Scientist: A phenylalanine sits at the end of a helix in this site on subunit F of an archaeal Na(+)-translocating NADH-quinone reductase. The binder is an antibody Fv.

The target sequence: MPKVTFKNDNLTVECPAGTKLVDLAEQKGAAVNFSCKEGVCLTCLVNVVSGSENLNARTENEASTLEAFGAQPNQRLACQIVVNGDCVIETVG

The starting antibody: VH: QVQLVQSGAEVKKPGASVKVSCKAFGYTFTDSAIHWVRQAPGQGLEWVGWISTHNGKTNYAQKFQGRVTMTRDTSISTAYMELSRLRSDDTAVYYCARLQGLSPSPAIWGQGTMVTVSS VL: DIQMTQSPSSVSASVGDRVTIACRASESIIIFLNWYQQRPGKAPQLLIYAADNLLSGVPSRFSGSGSGTDFTLTINSLQPEDFATYYCQQFTGLPLTFGGGTKLEIK

A model of the two together, with the target as the first chain:
């Protein structure tokens, strides 16, 4: 089963492949914050420290938003992430 | 040297349109979005909108919806902003910018284009 | 839209003084706030990005602090070139919004 590490929380949890990161983070009380959940704001911005290849690609809204704000290749909007394998996630800030 | 160079000052009558250009030098134009920000004389800064330089997608401030069009020409590394149905309160300096946002690369602002709307 | 409130709108100070400029957001912007300096007749120039990150080449007398809704720009030991207008700007979401500006004038 995929293991997601929330680095800011020192928390590693197992989840089924295909789990939405927003659901996992809210269920476990991780520090990452959410607002729009539509990929149009930076509230849920995270660095993918490792395992980016184990995540879905950026969604259309997410990609547009991240381009507008000059995001780095390893940055994602957590509300748009689907987990398919091991990864390490860290909040920006 | 990295810079954004804008077209020259414009004087327009109410009801006309203006098209301002913004040419990028010294970096890969399609790597960064271009934002447009204006400043009326003696006033603060106001965001007009942005354009994706690689695919042309835009987002405009609600105030300008229906009056502003942003485009780009990747072959000459140039972004454009056209504002139509001009009125006197559109008198401002219009800036194009590559904004800092999340990037460690320095923000770059064009020199500004004064647009004066008077009868 | 996120409203950005700057205070004071102007401040009169002398070379060598310490000046503090405040910026308050109408809702949390976490750390997604920039500070700009604008000299008369010039484009704005970035000083500080993401609340407290000093841009390379900006003098160390400038510093930023804050998170959430309340942010501060501090200038220690003012120099003649620091007399300008200062703007904060949020970049949490669109539309991007700026504070109303703080004009720093020589006393």

Colleague: That residue is F69. Target residues go unprefixed, while H: and L: mark the antibody's heavy and light chains, each numbered sequentially. Every structure and binding effect here is a prediction, presumably a reasonable guess, and none is measured. Each round edits the reference, meaning the best design so far.

Scientist: Would S to Q at position H:103 strengthen the grip on the target?

Colleague: No, predicted binding stays roughly where it was. This CDR-H3 serine only brushes G70 and Q72. Glutamine rests against both and hydrogen-bonds to the G70 backbone, but H:H54 loses its hydrogen bond to E67, perhaps cancelling the gain. The reference stands.

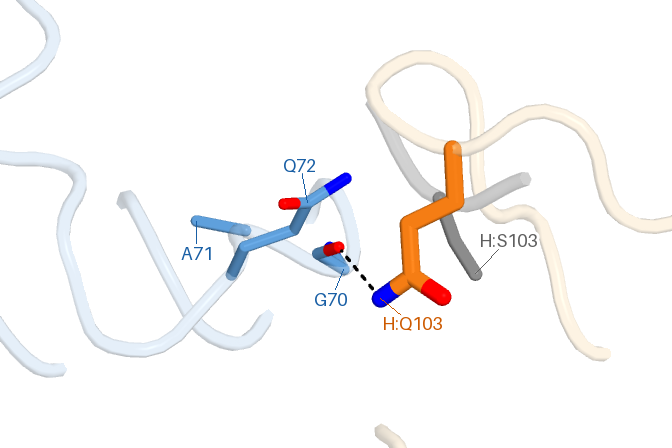
S to Q at position H:103 near G70, A71 and Q72, with the old side chain gray, the new one orange and target residues blue. Here and below, any dashes link polar atoms that lie close in one sampled model; a bond that most other predictions lack is treated as absent in the text.

Scientist: Should I expect I to Y at position L:31 to leave binding intact, or change it?

Colleague: Expect it to stay about the same. In CDR-L1, isoleucine lies against G93, while tyrosine covers V92 too and hydrogen-bonds to both backbones. Elsewhere, H:H35 settles against A68 and H:A33 leaves E67. The added contacts bring no clear benefit, so isoleucine stays.

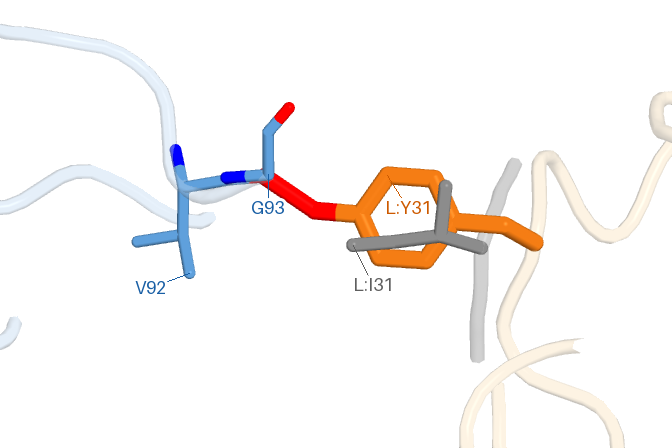
I to Y at position L:31, with target V92 and G93.

Scientist: Does T to I at position L:92 make the antibody stick better?

Colleague: Yes, it improves predicted binding. Isoleucine keeps this CDR-L3 position's backbone hydrogen bond with L42 and adds packing against L42 and T43. Replacing a hydroxyl with more hydrocarbon probably suits the nonpolar L42, even though H:L102 loses its backbone bond with F69. This becomes the reference.

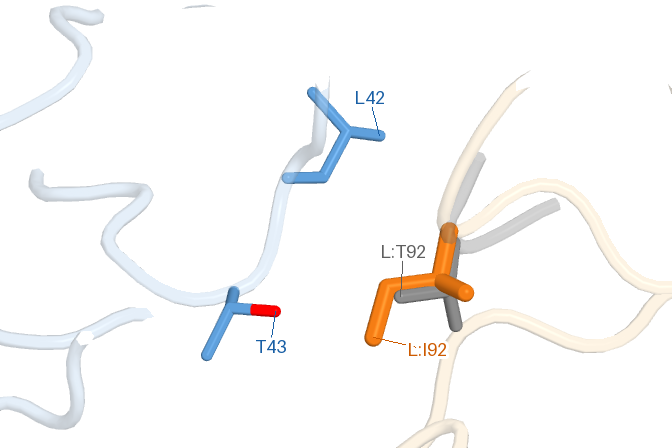
T to I at position L:92, with target L42 and T43.

Scientist: Would H to R at position H:54 tighten the grip?

Colleague: Yes, it strengthens modelled binding. In the reference, this CDR-H2 histidine only grazes E67. Arginine forms salt bridges with E60 and E67, and its backbone hydrogen-bonds to E67. A long, positive side chain seems well matched to this acidic face of the helix. The edit carries forward.

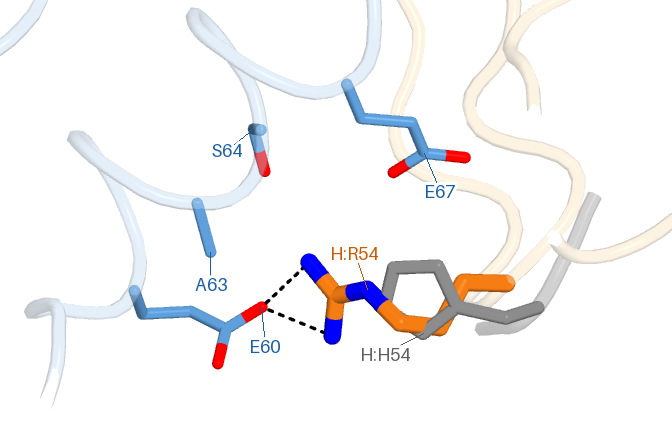
H to R at position H:54, with target E60, A63, S64 and E67.

Scientist: Should I expect I to P at position L:30 to change binding?

Colleague: Yes, for the worse, by the prediction. The CDR-L1 isoleucine leans on T43, whereas proline finds no lasting contact, probably because its ring cannot reach as far. Isoleucine stays.

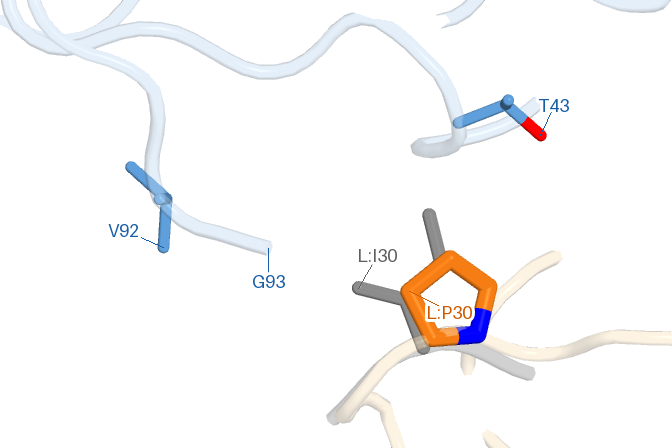
I to P at position L:30, with target T43, V92 and G93.

Scientist: In this round, does P to L at position H:104 help the antibody stick?

Colleague: No, it makes predicted binding worse. The CDR-H3 proline has no stable contact, and leucine merely skims Q72. H:K57 gains a salt bridge with E60, and H:S103 gains packing and a backbone bond with G70, so the contacts don't explain the decline. The edit is dropped.

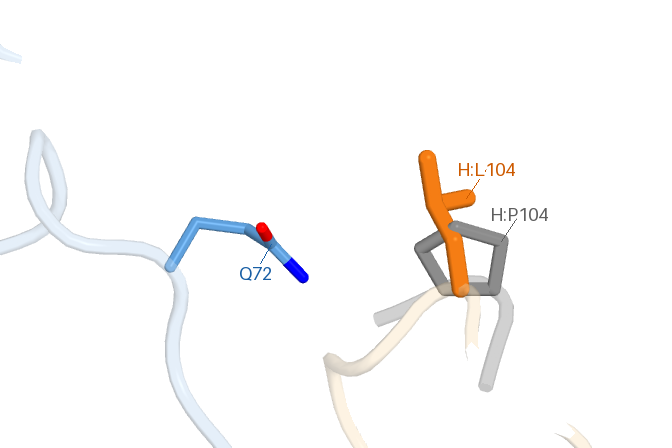
P to L at position H:104, with target Q72.

Scientist: Would Q to N at position H:100 strengthen the hold?

Colleague: No, computed binding is about the same. Both amides sit in CDR-H3 at the fringe of F69 and G70, so shortening the side chain apparently has little to disturb. Glutamine stays.

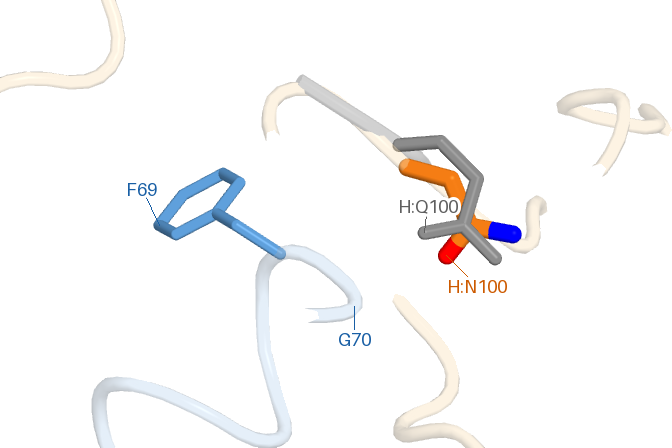
Q to N at position H:100, with target F69 and G70.

Scientist: Does G to W at position H:101 preserve binding, or alter it?

Colleague: It alters predicted binding for the worse. Glycine hardly meets F69, while tryptophan presses against it and makes a backbone hydrogen bond with it. H:W50 also gains contact with E67. However, the H:T53 backbone loses its bond to E67, and L:I31 leaves V92. Added bulk in CDR-H3 may shift how the other loops sit. Glycine stays.

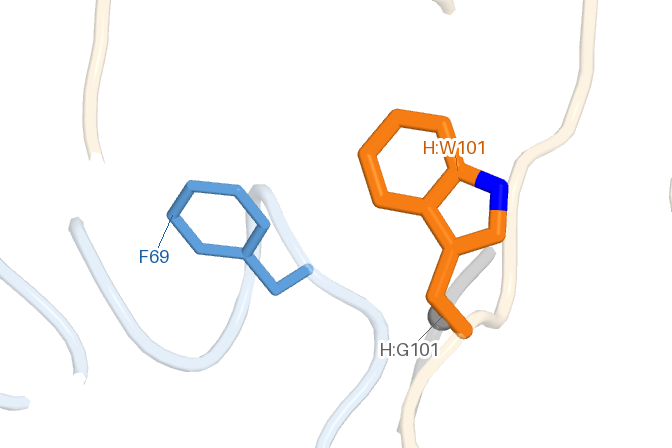
G to W at position H:101, with target F69.

Scientist: In your view, does H to K at position H:35 improve binding?

Colleague: No, it makes predicted binding far worse. This CDR-H1 histidine hydrogen-bonds to the A68 backbone, and so does lysine, but E67 loses its packing with H:A33 and its bond to the H:T53 backbone. A flexible, charged side chain may be costly to accommodate here, although the contacts alone hardly explain so large a drop. The reference stands.

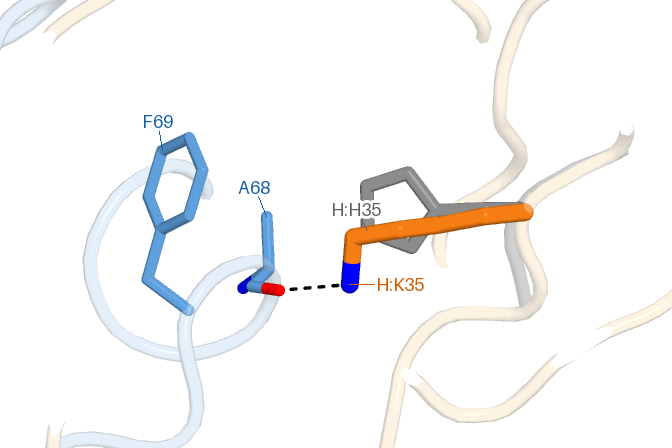
H to K at position H:35, with target A68 and F69.

Scientist: Would H to L at position H:35 strengthen the grip?

Colleague: No, it weakens the modelled grip. Leucine's side chain cannot hydrogen-bond to A68 and has no lasting target contact. H:A33 also shifts from E67 to A68, and H:W50 leaves S64. Taken with lysine, this suggests the position suits a compact, largely neutral hydrogen-bond donor. Histidine stays.

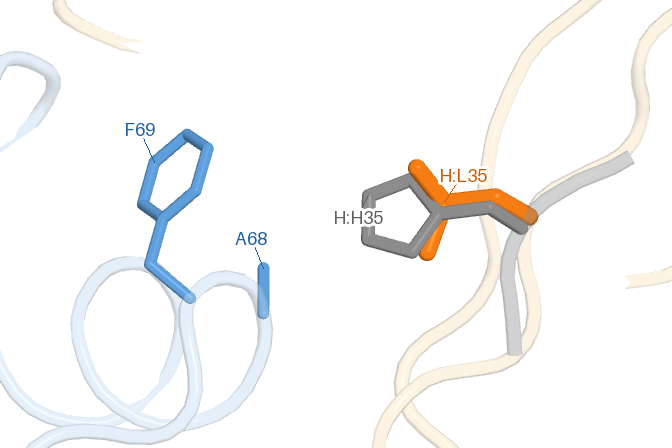
H to L at position H:35, with target A68 and F69.

Scientist: Should I expect P to S at position H:104 to leave binding intact?

Colleague: Yes, it is predicted to stay roughly intact. Neither residue keeps hold of the target. Proline's ring therefore seems dispensable, and leucine's earlier penalty may reflect its size. The reference keeps proline.

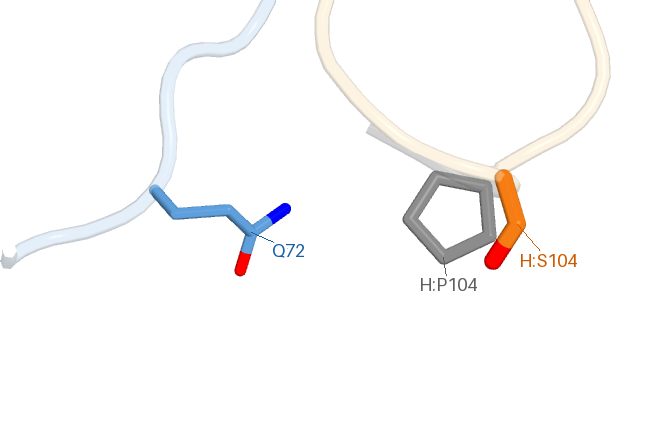
P to S at position H:104, with target Q72.

Scientist: Does L to P at position L:94 make the antibody stick better?

Colleague: Yes, computed binding improves. This CDR-L3 leucine touches F69 in the starting design but has no consistent contact in the reference, and proline only brushes V40. Meanwhile, H:W50 trades S64 for F69, H:A33 trades E67 for A68, the H:L102 backbone bonds to Q72, and H:S52 loses its bond to E67. The benefit is probably indirect, with proline stiffening its loop and reseating the interface. This becomes the reference.

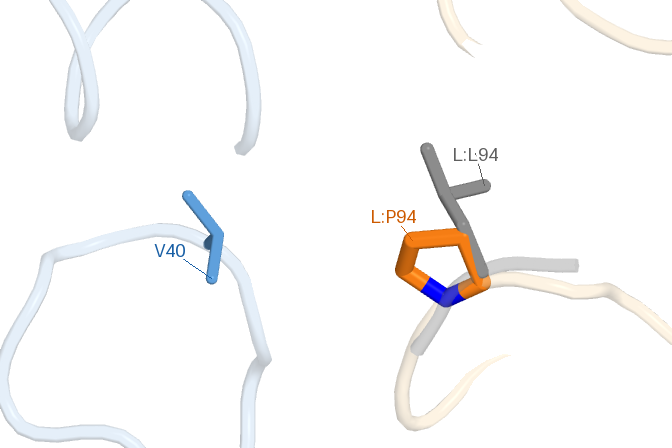
L to P at position L:94, with target V40.

Scientist: Would L to P at position H:102 tighten the hold?

Colleague: No, the predicted hold weakens. This CDR-H3 leucine nestles among L42, L45, F69 and A71, while its backbone hydrogen-bonds to F69 and Q72. Proline retains only L45. Its neighbours H:G101 and H:S103 lose bonds to F69 and G70 respectively, though H:S103 gains one to Q75. Short and lacking a backbone NH, proline probably disrupts both the packing and the backbone pairing. Leucine stays.

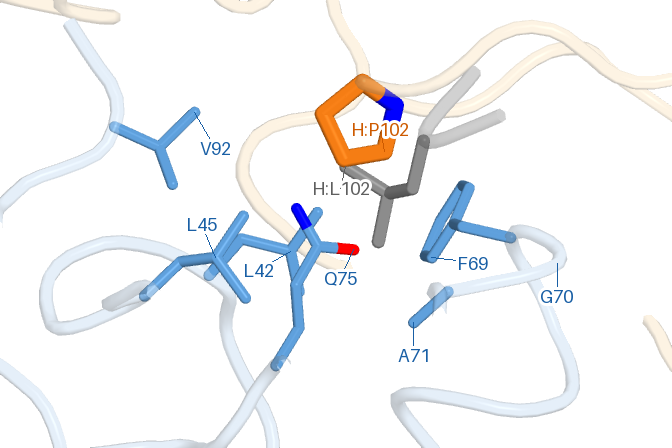
L to P at position H:102, with target residues including L42, L45, F69 and A71.

Scientist: Should L to I at position H:99 change binding, or leave it intact?

Colleague: It leaves modelled binding about intact. Either isomer at this CDR-H3 position only grazes A68, F69 and G70. H:K57 gains a hydrogen bond to N61 while H:L102 loses its bond to Q72, possibly an even trade. The reference stands.

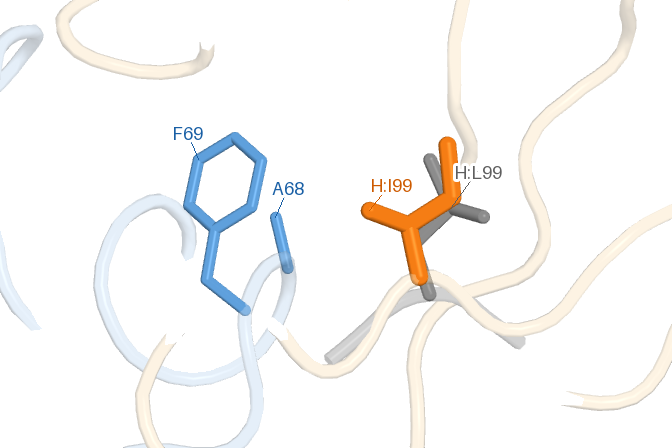
L to I at position H:99, with target A68 and F69.

Scientist: Does L to M at position H:99 help it stick?

Colleague: No, predicted binding stays roughly where it was. Methionine skims the same residues as leucine, and H:S103 slips off Q72. The position seems to tolerate similarly sized nonpolar side chains. Leucine stays.

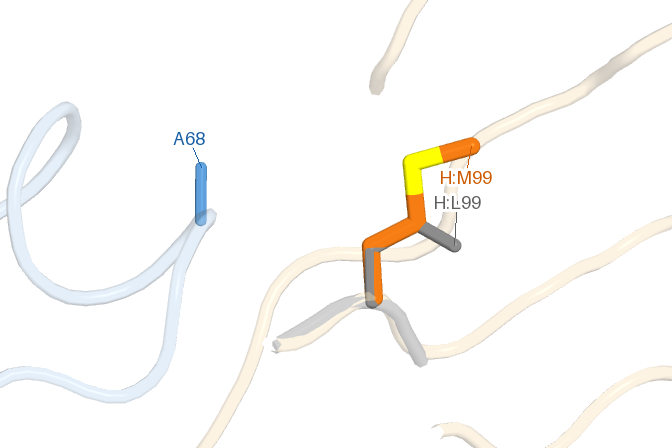
L to M at position H:99, with target A68.

Scientist: Would W to L at position H:50 strengthen the grip?

Colleague: No, it weakens the computed grip. The CDR-H2 tryptophan lies across A68 and F69, whereas leucine scarcely reaches A68. The broad ring probably covers the helix end in a way leucine cannot. Tryptophan stays.

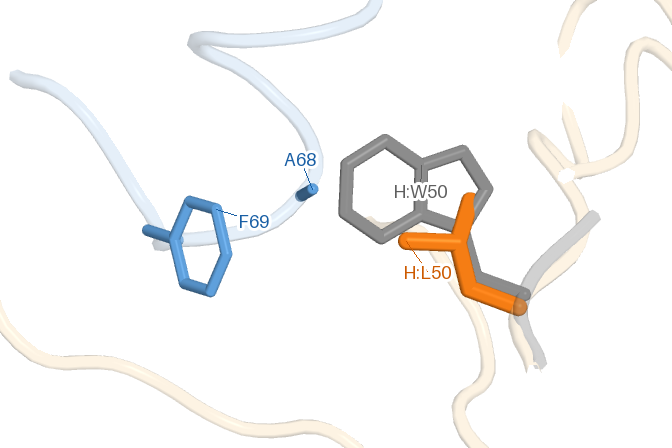
W to L at position H:50, with target A68 and F69.

Scientist: Should I expect F to I at position L:32 to preserve binding, or change it?

Colleague: Expect a large change for the worse. The CDR-L1 phenylalanine spans L42, L45 and V92, but isoleucine reaches only L42. H:L102 also loses L45, although H:K57 gains a bond to N61. The ring likely fills this nonpolar patch and supports the heavy chain's packing beside it. Phenylalanine stays.

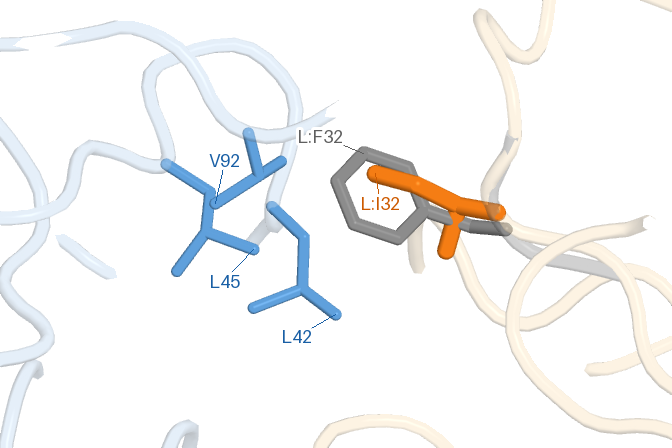
F to I at position L:32, with target L42, L45 and V92.

Scientist: Which design comes out best across the rounds?

Colleague: The one combining T to I at position L:92, H to R at position H:54 and L to P at position L:94. Its predicted binding is far better than the starting antibody's, and its interface is modelled with confidence.

Its sequence: VH: QVQLVQSGAEVKKPGASVKVSCKAFGYTFTDSAIHWVRQAPGQGLEWVGWISTRNGKTNYAQKFQGRVTMTRDTSISTAYMELSRLRSDDTAVYYCARLQGLSPSPAIWGQGTMVTVSS VL: DIQMTQSPSSVSASVGDRVTIACRASESIIIFLNWYQQRPGKAPQLLIYAADNLLSGVPSRFSGSGSGTDFTLTINSLQPEDFATYYCQQFIGPPLTFGGGTKLEIK

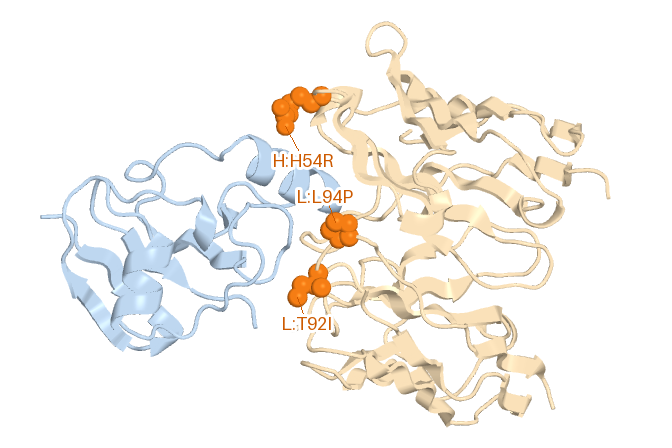
The whole final complex, with the target pale blue, the antibody pale orange and side chains that differ from the start as orange spheres.

Scientist: What does this target want from a binder?

Colleague: The predictions favor nonpolar cover over L42, L45 and F69: aromatic rings at L:32 and H:50, leucine at H:102, and isoleucines at L:92 and L:30 beside T43. L:F91 and L:L96 also rest on F69, though no round tests them. Around that core, they favor arginine at H:54 to meet E60 and E67, histidine at H:35 to bond with the A68 backbone, and a CDR-H3 backbone free to pair with F69.

They disfavor replacing either ring with a branched side chain, adding bulk at H:101 or H:104, and placing lysine or leucine at H:35. Proline is favored at L:94, where the leucine it replaces contributes little contact, but disfavored at L:30 and H:102, where it removes packing against the target.